# Substitutions in a minibinder against glycine cleavage system protein H

The target was glycine cleavage system protein H from a Candidatus Bathyarchaeota archaeon.

Target sequence: MVKIDEYDFPDDLYYTSDHLWIRVEDDKFRVGLDDFGAKAAGKILIVRFKPANSKIEAKKPFGTVESAKWVSGLTLPFTCTIIEVNEALKKKPSLINEDPYNQGWMIVVKPEDINAALKTLYHGESLASWAREDIKKRLKK

Starting binder: PDAEREDAIFRVFERLAQDQFAFRFGGPDGEIFARAYRRFLRLQLENDDEEEVRAAFRSLLAEFPEDEVAILARIAERLAQ

In silico complex, binder last:
């Protein structure tokens, strides 16, 4: 577990620069919003995802997230196909805030090229240095 | 005329959507921005083709009062800097 300020980053996960976590599950990735992203957004009120079997091009939205003060698109830095969406988030989107790394997962995807996708992500030793600097920038601004 | 302004707004919204910036809206102008931006994100999510999104966005802006579109254009111009 990498801990920076009050934010937790499980170190067995990969991370996008936009604070999405990725758990590698065989040939698929499980994706959710990390602890910093969930706390920064505030209580999540609505989420929307493209349906299963949708092809998502790199940097094109796979979903949207809304809170009282914030609205954003959700993107991944790699091309993939959605295999599954978390239907529980339709009824209780705040699971993203309450349990970001377990019940708050958003989608499961199959990347077009697993090895290329992993190269776009932070993990291991690069995780702590990236997260520390990124959080510093976002909170100062 | 209106097409140039609409395209300028579209380009800014498209850029904001790609970077997942923490954009916080406040005040009456911010509420107008949030209303338009929320609908833009839904258009992007529902349509796979950028030209279809652009066309749908122009139709969306036609639903807004002219004074609100002017506010969106001013905000977009500032954000484009």
């Amino acid at each position: 577990m990498v801990k920076i300020d009050e934010y937790d980053f499980p170190d067995d996960l990969y991370y996008t620069s936009d604070h999405l976590w990725i758990r590698v599950e065989d040939d698929k990735f499980r994706v959710g919003l990390d602890d910093f992203g969930a706390k920064a957004a505030g209580k999540i009120l609505i989420v929307r995802f493209k349906p299963a079997n949708s092809k998502i091009e790199a940097k094109k939205p796979f979903g949207t997230v809304e809170s009282a003060k914030w609205v954003s698109g959700l993107t991944l830095p790699f091309t993939c196909t959605i295999i599954e969406v978390n239907e529980a988030l339709k009824k209780k989107p705040s699971l993203i805030n309450e349990d970001p790394y377990n019940q708050g997962w958003m989608i499961v995807v199959k990347p077009e090229d697993i090895n290329a996708a992993l190269k776009t992500l932070y993990h291991g030793e690069s995780l702590a240095s990236w997260a520390r600097e990124d959080i510093k920038k976002r909170l100062k601004k | 005329p209106d097409a140039e302004r609409e395209d300028a707004i579209f380009r800014v919204f498209e850029r904001l959507a790609q970077d997942q910036f923490a954009f916080r809206f406040g005040g009456p102008d911010g509420e107008i921005f949030a209303r338009a931006y929320r609908r833009f994100l839904r258009l992007q999510l529902e349509n796979d083709d950028e030209e279809e999104v652009r066309a749908a966005f122009r139709s969306l802006l036609a639903e807004f009062p002219e004074d609100e579109v002017a506010i969106l254009a001013r905000i977009a111009e500032r954000l484009a800097q």

All structures and binding changes described here came from computer prediction, and none was measured experimentally.

## Candidate 1: Q20E + L41S

Q20E + L41S was predicted to diminish binding sharply. In the starting binder, the first parent, loop residue Gln20 hydrogen-bonded to the target's Thr75 backbone, while Leu41 in helix 2 rested against the target's Thr64, Ser72 and Gly73. The candidate could not be placed reliably, so either substitution may have been responsible.

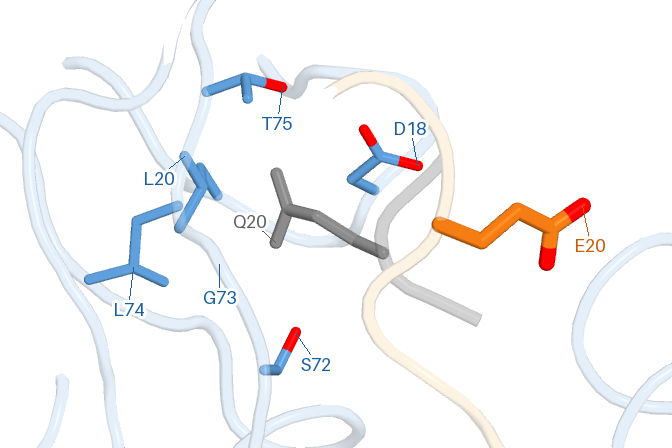
Q20E near target Asp18, Leu74 and Thr75, with the old side chain gray, the new one orange and target residues blue. The close-ups each come from a single predicted structure, whose polar contacts are dashed; only those that persist from model to model count as bonds in the text.

## Candidate 2: F25K + Q44M

F25K + Q44M came out far ahead in the prediction and became the parent. Phe25, in the binder's loop, had only grazed the target. Lys25 formed a salt bridge with target Glu66, hydrogen-bonded to the Ser67 backbone and paired main chains with Lys69. Met44, like the glutamine before it, lay against target Pro61. The new polar contacts suggest that lysine contributed more, although it was not tested alone.

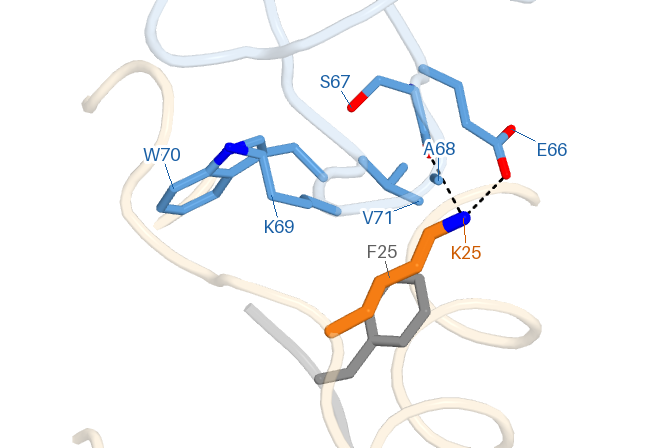
F25K beside target Glu66, Ser67, Lys69 and Trp70.

## Candidate 3: R24K + M44W + L45Y

The predicted effect of R24K + M44W + L45Y was strongly negative. Lys24 kept the arginine's contact with target Trp70. In helix 2, Trp44 reached target Lys60, and Tyr45 hydrogen-bonded to Thr64 but gave up leucine's packing on Pro61 and Phe62. The binder's Gln20 also lost its bond to Thr75, so the bulky rings may have changed how the binder sat.

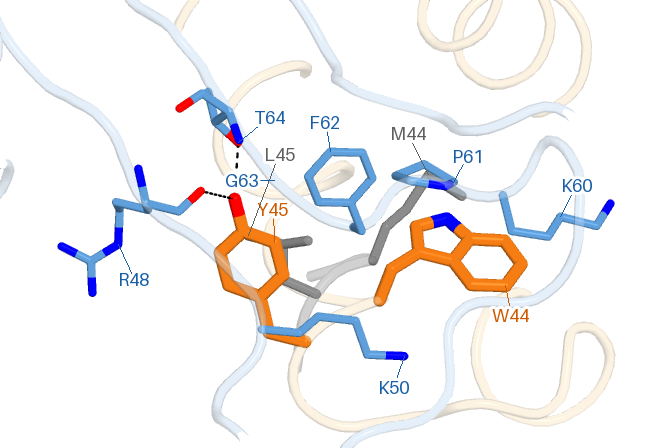
L45Y and M44W near target Arg48, Lys50, Pro61 and Thr64.

## Candidate 4: L41V + R42M

L41V + R42M fell far behind the parent in the prediction. Met42 packed against target Arg48, removing a close pairing of positive charges. Val41, however, hardly reached the surface that leucine had covered. A shorter side chain there plausibly cost more than the charge relief returned.

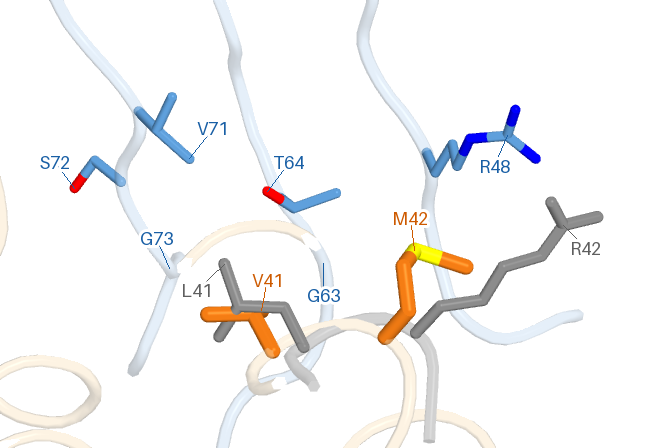
L41V and R42M near target Arg48, Thr64, Ser72 and Gly73.

## Candidate 5: Q20G + F23L + K25F

Q20G + F23L + K25F left predicted binding about unchanged, and the parent was kept. Gly20 lost glutamine's bonds to the target's Asp18 and Thr75, and Phe25 lost the Glu66 salt bridge. In exchange, Gly20 bonded to Ser72, Leu23 settled against the target's Ala40, Ala41 and Trp70, and the binder's Phe21 reached Asp18. The loop apparently found a compensating arrangement.

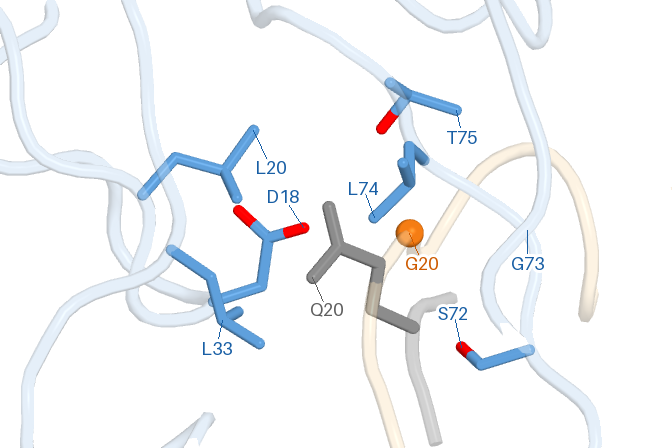
Q20G near target Asp18, Ser72, Leu74 and Thr75.

## Candidate 6: K25Y + Y37I

K25Y + Y37I was predicted to diminish binding greatly. Tyr25 retained none of lysine's contacts, and Ile37 in helix 2 lost tyrosine's packing on target Val71. The binder's Gln20 also let go of Thr75. This time, new contacts elsewhere seemingly could not cover the losses.

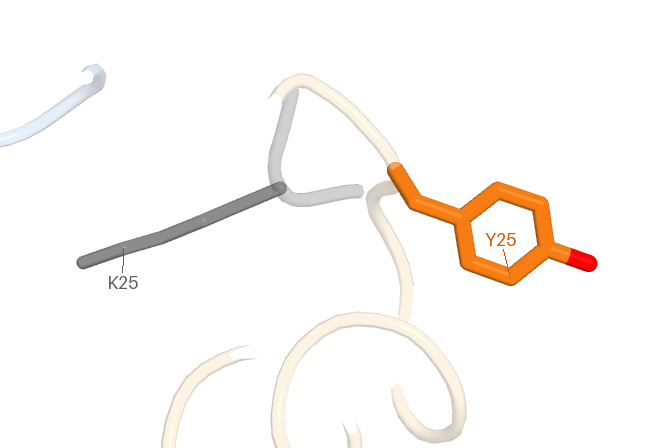
K25Y, with the old binder overlaid on the new pose and no target residue near enough to draw.

## Candidate 7: R24H + R38S

For R24H + R38S, the predicted effect was negative. His24 stayed against target Trp70 and removed a positive charge from beside Lys69. Ser38 in helix 2 could hydrogen-bond to target Glu66, but arginine's salt bridge and packing were gone. A short, neutral side chain was probably a poorer partner for that carboxylate.

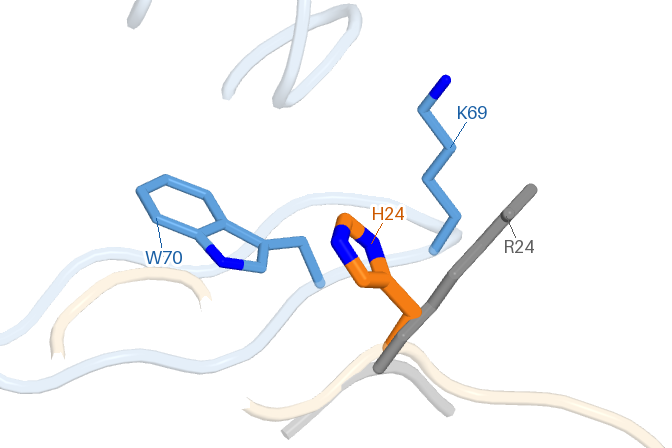
R24H beside target Lys69 and Trp70.

## Candidate 8: A8L + Q18E + F21E

A8L + Q18E + F21E was predicted to boost binding, and all were carried forward. Leu8 in helix 1, like alanine, made no lasting target contact. Glu18, in the same helix, turned a glancing contact into a salt bridge with target Lys60.

Glu21 surrendered phenylalanine's packing on the target's Leu33, Ala41, Val65 and Trp70. Meanwhile, the binder's Ala22 met Trp70, and its Phe23 paired main chains with Val71. The added charge pair and resettled loop may together have outweighed the lost hydrophobic contact.

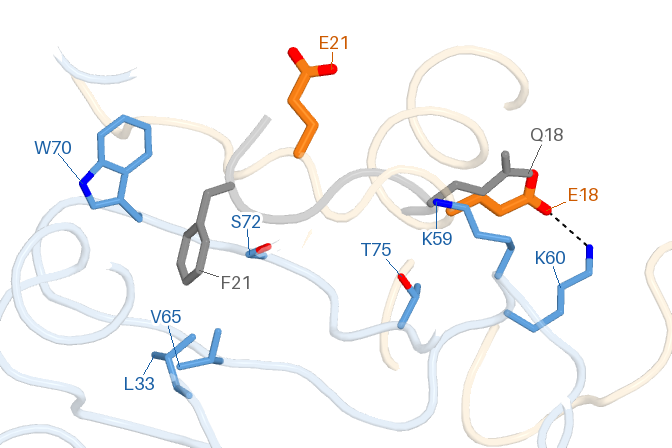
F21E and Q18E near target Leu33, Lys60, Val65 and Trp70.

## Candidate 9: E14Q + R24Y

E14Q + R24Y came out roughly level in the prediction and was not adopted. Gln14 only brushed target Lys60, as glutamate had. Tyr24 preserved the packing on target Trp70 while removing the like charge near Lys69, which suggests that this repulsion cost little.

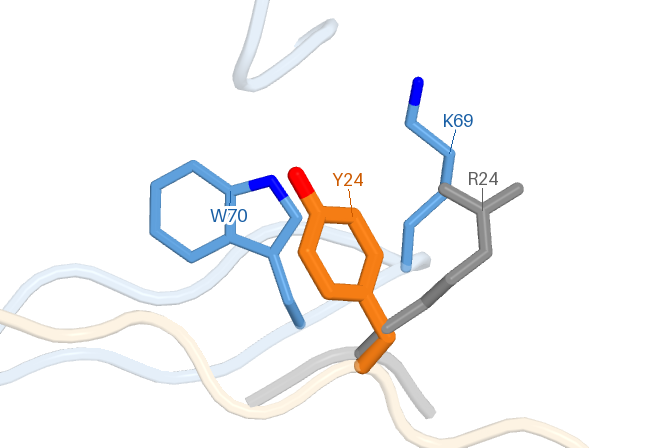
R24Y beside target Lys69 and Trp70.

## Candidate 10: Q20G + K25P

Q20G + K25P had a large negative predicted effect. Gly20 lost the bonds to target Asp18 and Thr75. Pro25, lacking both a charge and a backbone NH, kept neither the Glu66 salt bridge nor the main-chain bond to Lys69. Unlike in candidate 5, which still had Phe21 and introduced Leu23, no replacement contacts appeared.

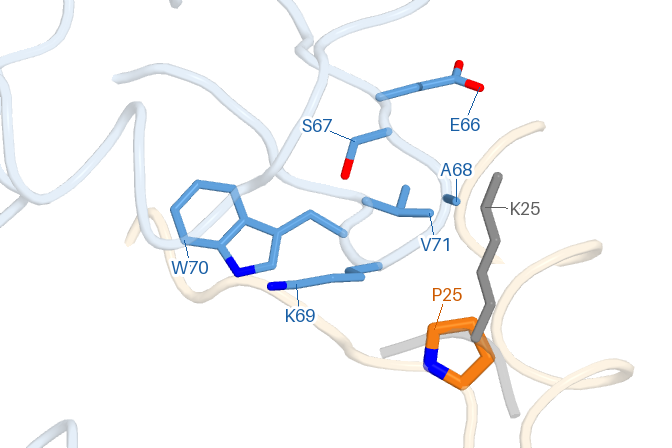
K25P near target Glu66, Ser67 and Lys69.

## Candidate 11: Y37Q + R42A

In the prediction, Y37Q + R42A ended up far behind. Gln37 still lay against target Val71, and Ala42 withdrew the positive charge from beside target Arg48. The contacts did not explain so large a loss.

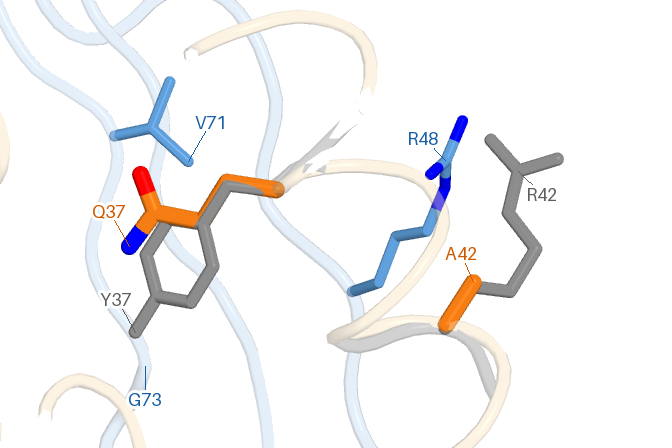
Y37Q and R42A near target Arg48, Val71 and Gly73.

## Candidate 12: A17S + R38K

Binding was predicted to diminish steeply with A17S + R38K. Ser17 in helix 1 lost alanine's faint contact with target Pro61 and Thr75. Lys38 kept the salt bridge to target Glu66, but the binder shifted. Its Glu18 left Lys60 for the like-charged Asp18, and its Gln20 lost hold of Asp18. Conserving the charge at position 38 did not guarantee the same pose.

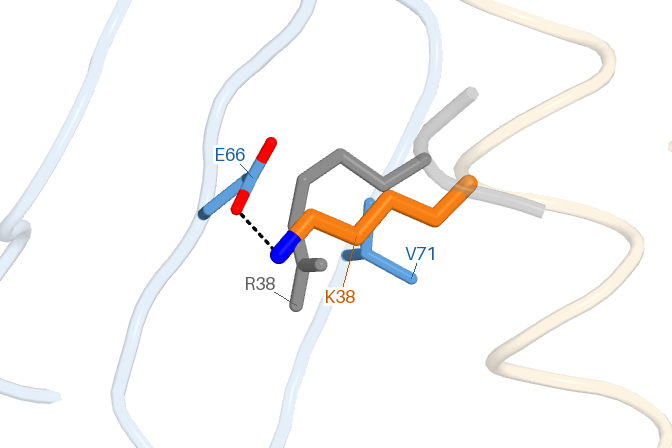
R38K beside target Glu66 and Val71.

## Candidate 13: F23Y + R24H + L41F

The predicted effect of F23Y + R24H + L41F was severely negative. In the parent, these positions paired with the target's Val71 backbone, leaned on Trp70 and covered Gly73, respectively. No dependable pose emerged for the candidate. Phe41 may have been too bulky for leucine's place, but the cause remained uncertain.

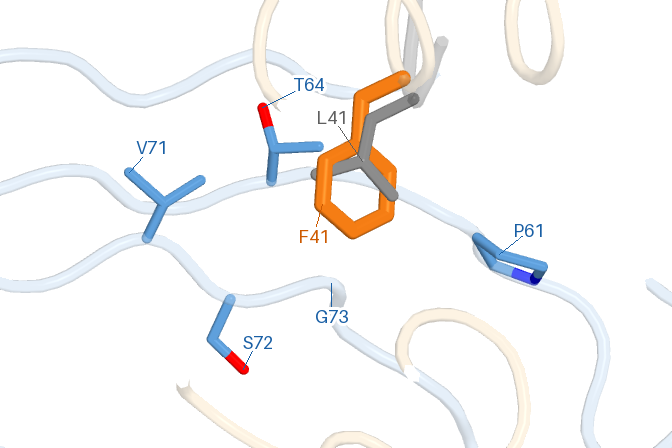
L41F near target Thr64, Ser72 and Gly73.

## Candidate 14: D2S + F23V

D2S + F23V came out ahead in the prediction and became the parent. Position 2 had no stable target contact before or after. Val23 kept the main-chain bond to target Val71, and valine's preference for extended backbones may have suited this pairing with a strand. Elsewhere, the binder's Glu14 gained a salt bridge to Lys60, while its Tyr37 loosened from Val71.

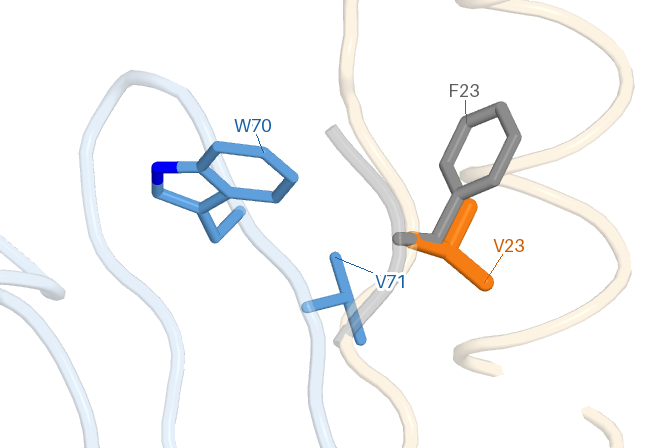
F23V beside target Trp70 and Val71.

## Candidate 15: Q20K + Y37Q

Q20K + Y37Q was predicted to diminish binding heavily, and no reliable pose was found. Gln20 had bonded to the backbones of target Asp18 and Thr75, an arrangement that lysine may have been unable to reproduce. Tyr37 had only skimmed the target, but its replacement could not be ruled out as the cause.

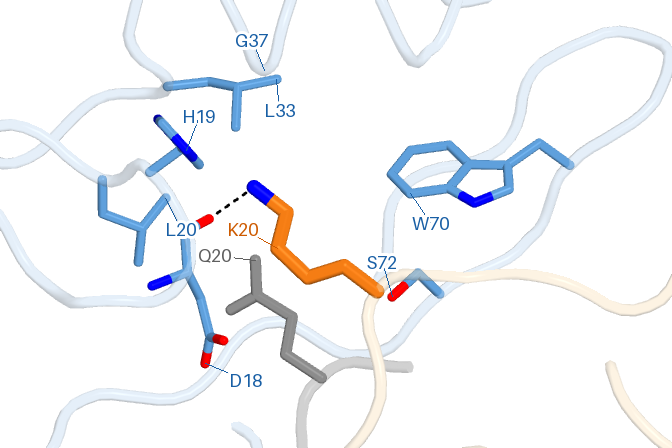
Q20K near target Asp18, Leu20 and Trp70.

## Candidate 16: E18M + L41M + L45A

E18M + L41M + L45A trailed far behind in the prediction. Met18 touched target Lys59, but neither it nor the binder's Glu14 bridged to Lys60. Met41 traded Ser72 and Gly73 for Pro61. Ala45 retained only Lys50, abandoning leucine's packing from Pro61 through Thr64. Lost charge pairing and thinner packing probably both contributed.

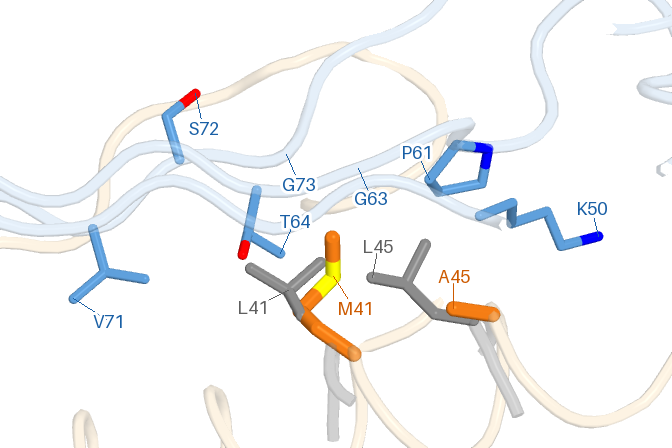
L45A and L41M near target Lys50, Pro61, Thr64 and Gly73.

## What the target wants from a binder

The best design was candidate 14, which carried D2S + A8L + Q18E + F21E + F23V + K25F's reverse, F25K, together with Q44M. It came out far ahead of the starting binder in the prediction, with a confidently modelled interface.

Final binder: PSAEREDLIFRVFERLAEDQEAVRKGGPDGEIFARAYRRFLRLMLENDDEEEVRAAFRSLLAEFPEDEVAILARIAERLAQ

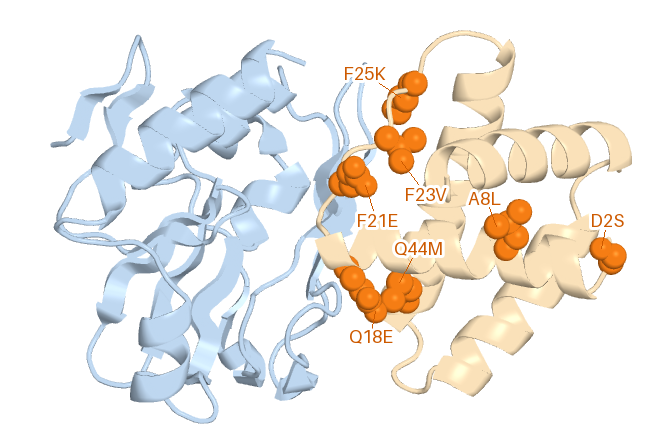
The final complex, with the target pale blue, the binder pale orange and side chains that differ from the start as orange spheres.

The predictions favored leucines at binder positions 41 and 45, covering the target's strands around Gly63, Thr64 and Gly73, with Met44 against Pro61. They also favored complementary charges: Lys25 and Arg38 facing target Glu66, Glu14 and Glu18 facing Lys60, and the unvaried Asp48 facing Lys50.

In the binder's loop, the preferred arrangement had Gln20 hydrogen-bonding to the target's Asp18 and Thr75, and the main chains of Val23 and Lys25 pairing with Val71 and Lys69. Position 24 packed on Trp70 with either arginine or tyrosine.

The predictions argued against replacing either leucine with something smaller or aromatic, putting a charge at position 20, or placing proline at 25. Losing Gln20 and Lys25 was tolerated only when other loop contacts formed. Every candidate that replaced Tyr37, Arg38 or Arg42 also fell behind, even when a like-charge pairing was removed. Because substitutions always came in groups, these preferences remain inferences about individual positions.